Side-chain choices for a minibinder against a Bacillales protein

Target sequence: MSRKTKIFKDQVRRELTIERTVAIPLKYAWEGWTKPEHIARWWGPKYWNSTVYEMDVRPGGVWRYRLCPDNGDGEDAYCRAVYQEVIEPLRLVYIDSFTDKNWNIVENSEMYTVVTFEEVMEGSKLRIITRFNSIAELNIAEEMGMVKGFTDAFNRLEEYLISISGGKL

Starting binder sequence: MSEAVRLLEMVFRNYIWFTASLTPEQRKEFSKIAKELKKEYEKLKKEVEKAKGGSPEAAEELARKSLEMVKILINYVVEKREENQ

Backbone model:
């Protein structure tokens, strides 16, 4: 049984924080978020595959990726993130946007995202903080299942990183 | 851009994350519904854009239909999540 995901809402900042402790050392949790060969294995909703086209993890660097449904039911999502802050191994700030197939930003799709990593006795405490343009948008995202989606992704991250360590993490 | 329109566009943009509680079959059905609603939404949006100088009536219709579409999509997810429990 995985550790419980915690949810925090900040009405003033219009932020939804999803927090999860994973049984993964800090360094490997960081690499799971920052190495193309790792993030492609777990990032995305359940039943969606991720492909990384580029990933330059530094301020001003770009992460371009595609999410494809496993069985072909649905449309691919093209995404482009621009890193604002990179403080290894503790903090990422990036603006994640949807794009068309030619990597042109879909207007108004920008999501300001903060990911934090904290070393704890049990492994690493991860937080993903998403800022919304309004509290109404935040409430709908929560109600429709964004928390479940990210919880599933955190489960896959933990399972993946443990699996490639041969269980030694 | 009205709040209803912004909410609908956010749902269309993020539906892959918003359908996490659905089975693959339900997600396929949701995607079909969303695609049909998006076609209608884009048609209404073009009507608003054709109204030189703005049309309060066209903008109000777009906002009203957008809110209706948001409710349809939310209700689908909530209902199916309850059925899956």
């Amino acid at each position: 049984m995985s550790r419980k995901t915690k949810i925090f809402k900040d009405q003033v900042r219009r932020e939804l924080t999803i927090e999860r402790t994973v049984a993964i050392p800090l360094k490997y949790a960081w690499e799971g978020w920052t190495k193309p060969e790792h993030i492609a294995r777990w990032w995305g909703p359940k039943y969606w595959n991720s492909t990384v086209y580029e990933m330059d993890v530094r301020p001003g660097g770009v992460w371009r990726y595609r999410l494809c449904p496993d069985n072909g039911d649905g449309e691919d999502a093209y995404c482009r993130a621009v890193y604002q802050e990179v403080i290894e191994p503790l903090r990422l700030v990036y603006i994640d946007s949807f794009t068309d197939k030619n990597w042109n930003i879909v207007e108004n799709s920008e999501m300001y995202t903060v990911v934090t990593f904290e070393e704890v006795m049990e492994g690493s405490k991860l937080r993903i903080i998403t800022r919304f343009n309004s509290i109404a948008e935040l409430n709908i995202a929560e109600e429709m299942g964004m928390v479940k989606g990210f919880t599933d992704a955190f489960n896959r991250l933990e399972e993946y990183l443990i699996s490639i360590s041969g269980g030694k993490l | 851009m009205s709040e209803a329109v912004r909410l609908l566009e956010m749902v269309f943009r993020n539906y892959i994350w918003f359908t996490a509680s659905l089975t693959p079959e339900q997600r396929k059905e949701f995607s079909k519904i969303a695609k049909e609603l998006k076609k209608e939404y884009e048609k209404l949006k073009k009507e608003v854009e054709k109204a030189k100088g703005g049309s309060p009536e066209a903008a109000e219709e777009l906002a009203r239909k957008s809110l209706e579409m948001v409710k349809i999509l939310i209700n689908y997810v909530v209902e199916k999540r309850e059925e899956n429990q």

The target was a putative glutathione S-transferase-related transmembrane protein from Bacillales, and the binder was a helical design of 85 residues. All structures and effects on binding described here were computed, and none was measured in a laboratory.

The binder's first helix lay against a largely nonpolar site, which included the target's Trp43, Pro45, Trp48 and Phe98 and a helical stretch bearing Ile140, Met144 and Phe150. Its second helix reached the target's loop residues Tyr47 and Asp73, while its third met target Ile140, Glu143 and Met144.

When R27M was introduced, the prediction was steady binding. Arg27, in the binder's second helix, had rested against target Tyr47, whereas methionine found no lasting partner. That contact appeared dispensable, and the starting sequence remained the best design so far.

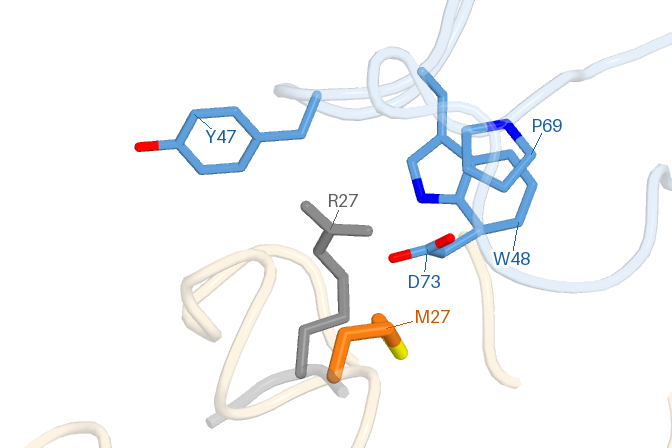
R27M near target Tyr47, Trp48, Pro69 and Asp73, with the old side chain in gray, the new one in orange and target residues in blue. Throughout, dashed lines are the polar contacts of just the one model drawn; the text follows the consensus of the predictions, so the two can differ.

With V77Y, the binder was predicted to grip the target far worse. Val77, in its third helix, had touched target Met144. Tyrosine lost that contact, and binder Phe18 and Pro24 parted from target Ala141 and Tyr47. The ring was probably too bulky for the space valine had filled, and the mutation was dropped.

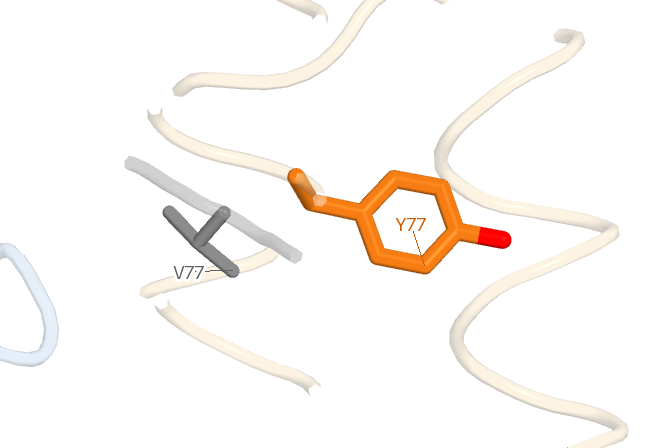
V77Y, with the old binder laid onto the new pose and no target residue near enough to draw.

When the binder took on F18M, its modelled engagement with the target was preserved. Methionine kept phenylalanine's contacts with target Ala141 and Met144, traded Met146 for Ile140, and formed a backbone hydrogen bond with target Gly145. An aromatic ring seemed unnecessary here, but the mutant offered no gain and was not kept.

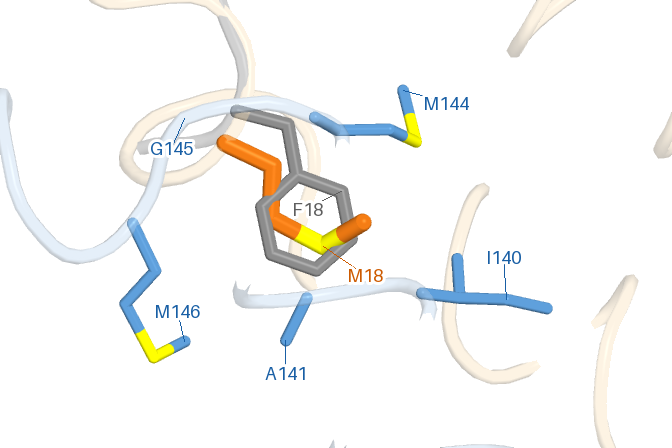
F18M beside target Ile140, Ala141, Met144, Gly145 and Met146.

P24E was computed to leave complex formation essentially unaffected. Binder Pro24 had leaned on target Tyr47, and glutamate instead hydrogen-bonded to target Asn71. The polar contact may have offset the lost packing. Proline stayed.

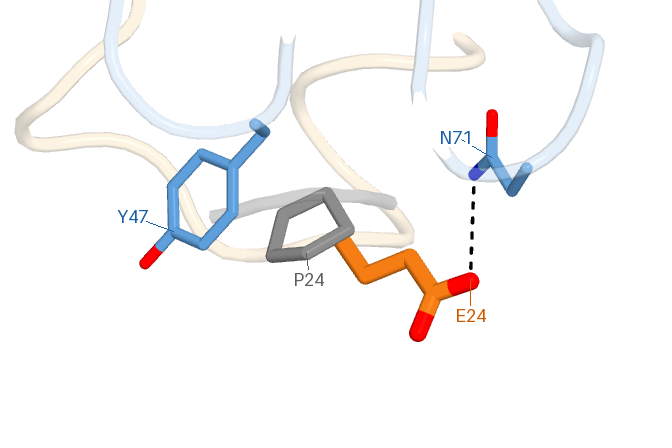
P24E with target Tyr47 and Asn71.

Introducing M10K + R13W + N14Y + V77L gave looser predicted binding. Binder Lys10 gave up methionine's contact with target Ile140 but formed a salt bridge with target Glu137. Binder Trp13 and Tyr14 stayed against target Phe98, Leu77 still met target Met144, and both Lys10 and Tyr14 hydrogen-bonded to the target's backbone. However, binder Trp17 lost target Gly149 and Phe150. The new polar bonds perhaps failed to repay the lost nonpolar packing, though no single mutation could be blamed. The set was dropped.

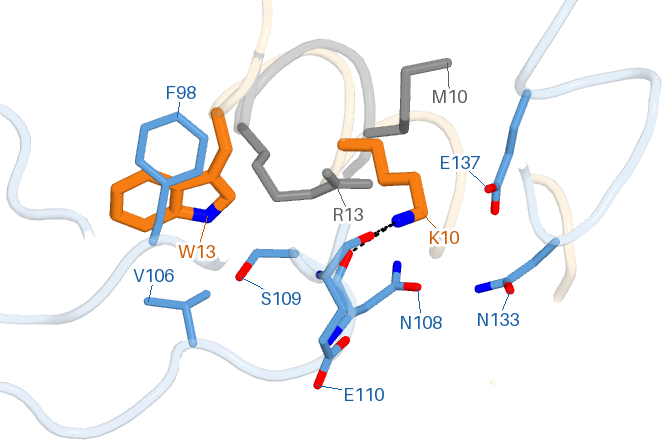
M10K and R13W among target Phe98, Val106, Asn108, Glu110 and Glu137.

With R13L, the binder was predicted to grip the target better. Leucine retained arginine's contacts with target Phe98 and Ser109 and added Val106, while binder Met10 gained target Phe132. Arginine can pack through its carbon chain, but its charged tip is costly to remove from water, so leucine plausibly suited this greasy patch better. This mutant became the best design so far.

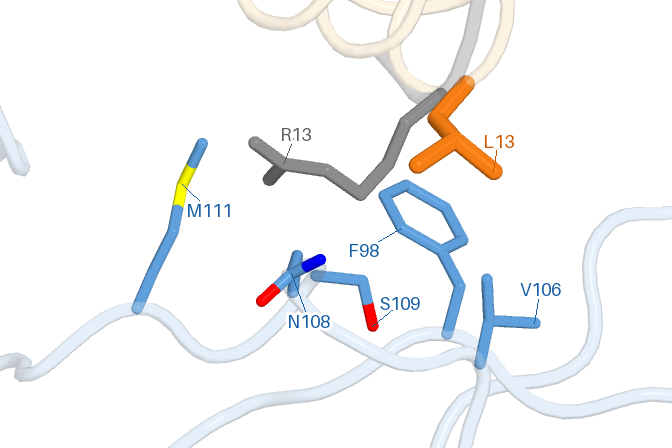
R13L beside target Phe98, Val106, Ser109 and Met111.

When that design took on I16P, its computed engagement was preserved. Proline kept isoleucine's contacts with target Pro45, Trp48 and Leu67 and reached target Ala77. Losses elsewhere, including a salt bridge from binder Lys28 to target Asp73, may have cancelled any benefit. The mutant was set aside.

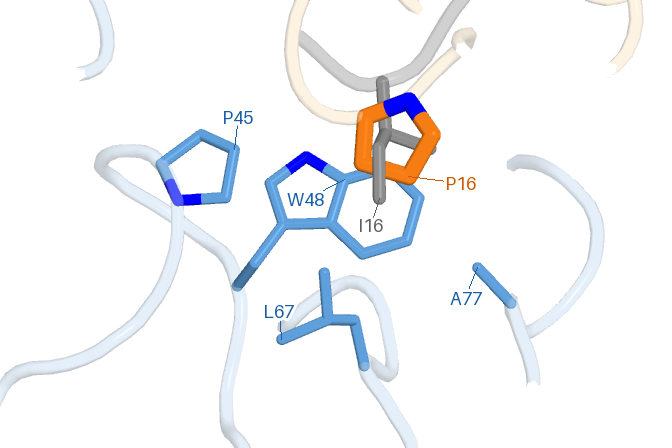
I16P against target Pro45, Trp48, Leu67 and Ala77.

F18L left predicted complex formation about the same. Like phenylalanine, leucine touched target Ala141 and Met144 and made the backbone bond to Gly145, and it also reached target Met146. Another sizeable nonpolar side chain apparently served equally well, and the best design so far still carried only R13L.

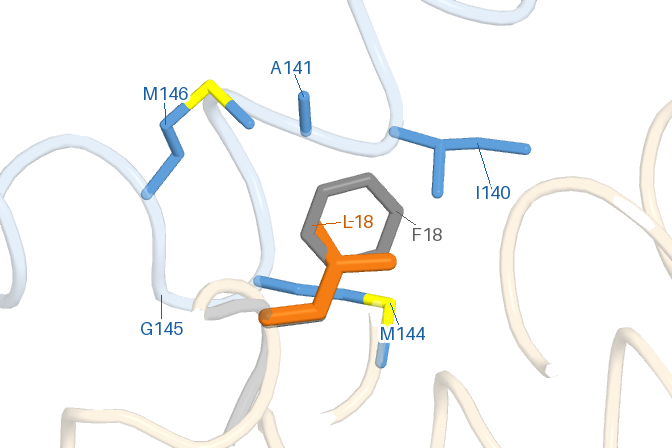
F18L with target Ile140, Ala141, Met144, Gly145 and Met146.

Introducing L13W + F30E + V78Y + R81N gave far looser predicted binding. The binder shifted on the target, and its Trp13 left target Val106 for a surface including Cys79, Asp96 and Met111, while still touching Phe98. Binder Glu30 lost phenylalanine's contact with target Met144, Tyr78 left target Glu143 and only grazed Met144 and Lys148, and Asn81 lost arginine's bond to the backbone of target Glu143. Extra bulk and a charge near a nonpolar surface might both have contributed, but their effects could not be separated. None was retained.

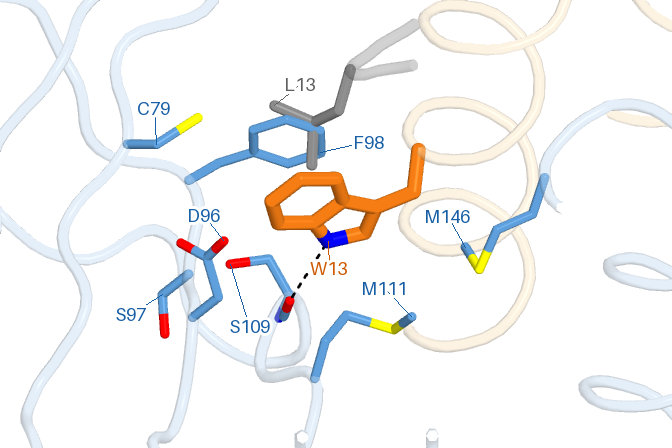
L13W near target Cys79, Asp96, Phe98, Ser109 and Met111, with the old binder laid onto the new pose.

With E3D + F18Q + S21A + L73K, the binder was expected to grip the target far worse. It could not be placed reliably, so no new contacts could be read. Beforehand, binder Glu3, Ser21 and Leu73 had only skimmed the target, whereas Phe18 sat against target Ala141 and Met144. Polar glutamine was therefore a reasonable suspect, though it was never tested alone. The mutant was discarded.

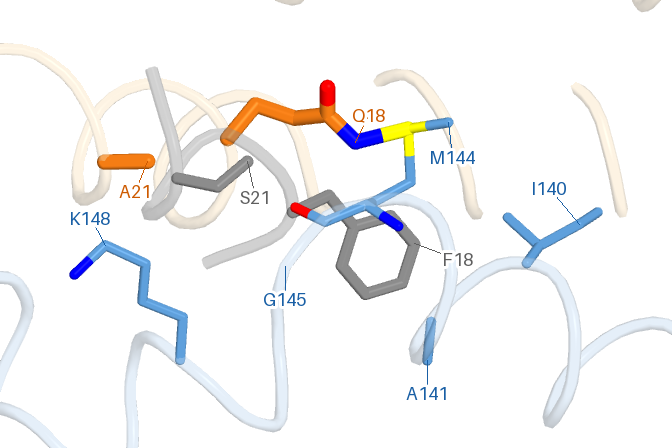
F18Q and S21A with target Ile140, Ala141, Met144, Gly145 and Lys148.

When the binder took on A4P + I16P + F18L + I74H, its predicted engagement was enhanced. Binder Pro4, like alanine, had no persistent target contact. Pro16 again added target Ala77, and Leu18 kept phenylalanine's contacts. Binder His74 preserved isoleucine's packing on target Ile140 and Met144 but now hydrogen-bonded to target Glu143. Binder Trp17 also gained target Ala153 and a backbone bond with target Met146.

Histidine offers both a flat face and polar nitrogens, which may suit a nonpolar patch bordered by an acid. Since I16P and F18L had each been neutral alone, the gain could have come from I74H, from A4P or from the combination. All four joined R13L in the best design so far.

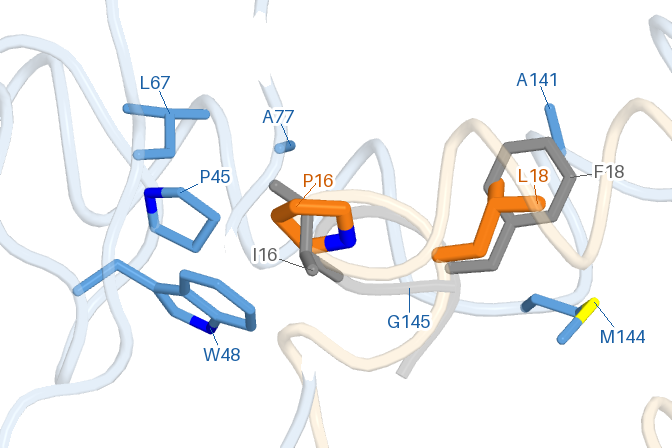
I16P and F18L among target Pro45, Trp48, Leu67, Ala77, Ala141 and Met144.

R81K was predicted to leave complex formation largely unaffected. Lysine reproduced arginine's hydrogen bonds to the backbone of target Glu143 and Met144, as another long, positive donor might. Arginine was retained.

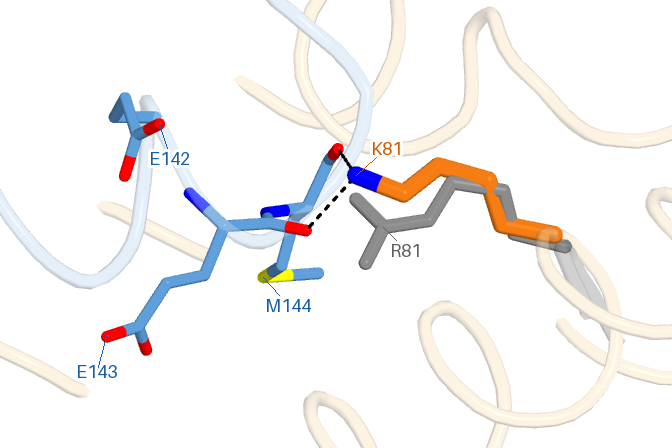
R81K beside target Glu142, Glu143 and Met144.

Introducing S21P gave steady modelled binding. In the loop after the binder's first helix, proline kept serine's contact with target Lys148 and added Gly145, but binder Trp17 lost its backbone bond with target Met146. The exchange seemed even, and serine stayed.

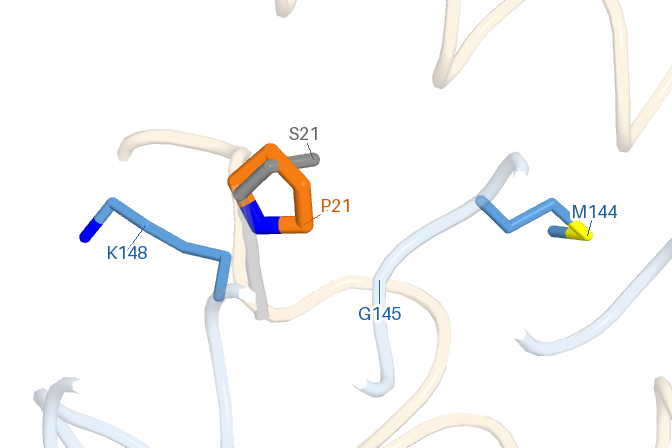
S21P near target Met144, Gly145 and Lys148.

With E47A, the binder's predicted grip was about the same. Neither glutamate nor alanine at this position in the second helix made a sustained contact with the target, which probably explained the indifference. The mutation was not adopted.

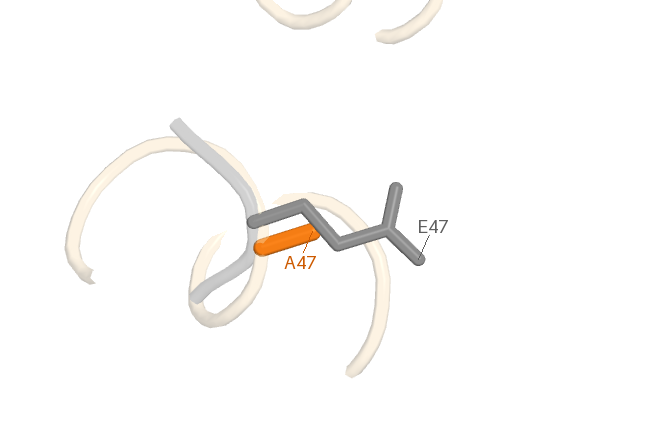
E47A, with no target residue close enough to show.

When the binder took on F30Y, its expected engagement was preserved. Both rings only brushed target Met144, and the added hydroxyl found no hydrogen-bond partner on the target. Phenylalanine remained.

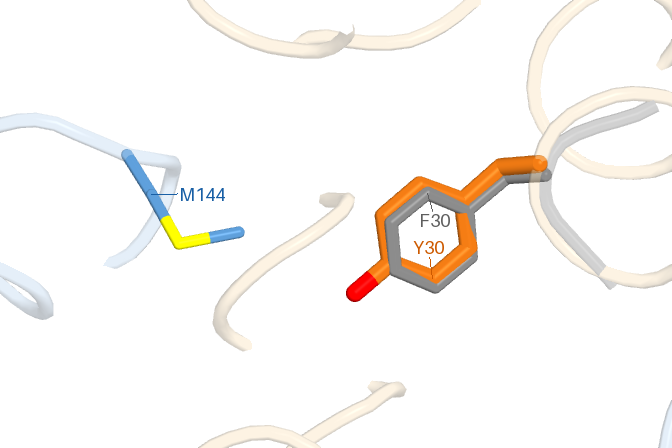
F30Y next to target Met144.

M10F + L13Y + P16I + R81P left computed complex formation much as it was. Binder Phe10, Tyr13 and Ile16 met the same target residues as their predecessors, while Pro81 lost the bonds to the backbone of target Glu143 and Met144. Those bonds were either dispensable or offset by other changes, such as a new bond from binder Tyr15 to the backbone of target Glu75. The set was not carried forward.

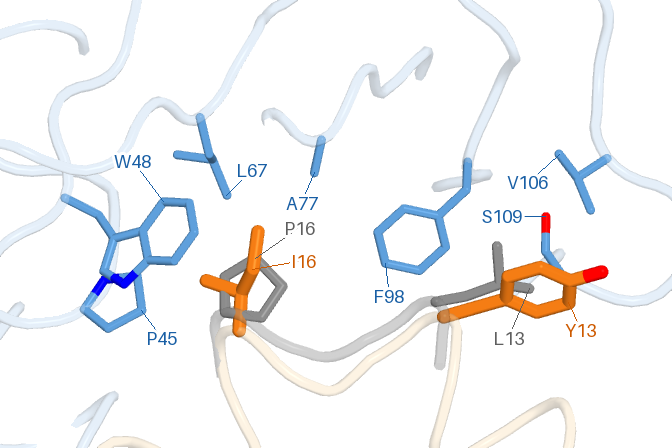
P16I and L13Y with target Pro45, Trp48, Leu67, Phe98 and Val106.

The best design overall carried A4P + R13L + I16P + F18L + I74H. It was predicted to bind far better than the starting design, and its interface was modelled with confidence.

Final binder sequence: MSEPVRLLEMVFLNYPWLTASLTPEQRKEFSKIAKELKKEYEKLKKEVEKAKGGSPEAAEELARKSLEMVKILHNYVVEKREENQ

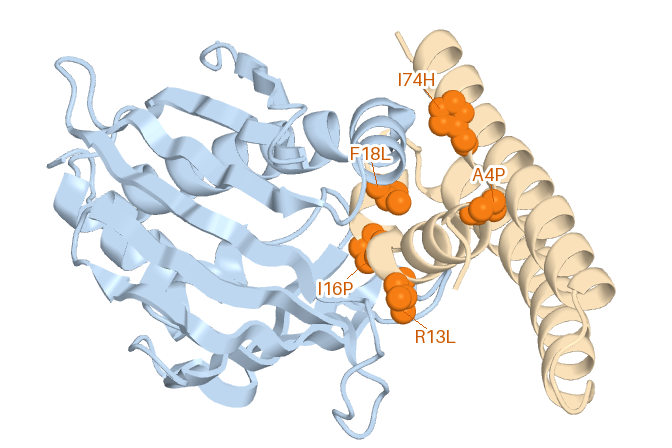
The whole final complex, with the target in pale blue, the binder in pale orange and side chains that differ from the start as orange spheres.

The predictions favored a mostly nonpolar face on the binder's first helix. Binder Met10 covered target Phe132 and Ile140, and Trp17, which was never varied, lay among target Trp43, Pro45 and Phe150. The clearest preference was for leucine over arginine at binder position 13, against target Phe98 and Val106. Tyrosine was tolerated there in combination, while tryptophan appeared only in sets that fared worse. Binder position 16 accepted isoleucine or proline, and position 18 accepted phenylalanine, methionine or leucine.

On the binder's third helix, the predictions favored compact valine at position 77 against target Met144 and, as part of a combination, histidine at position 74 beside target Glu143. Binder positions 21, 24, 27, 47 and 81 tolerated change without benefit. The results argued against a bulky ring at binder position 77 and, less certainly, against polar or charged side chains at positions 18 and 30, near target Met144.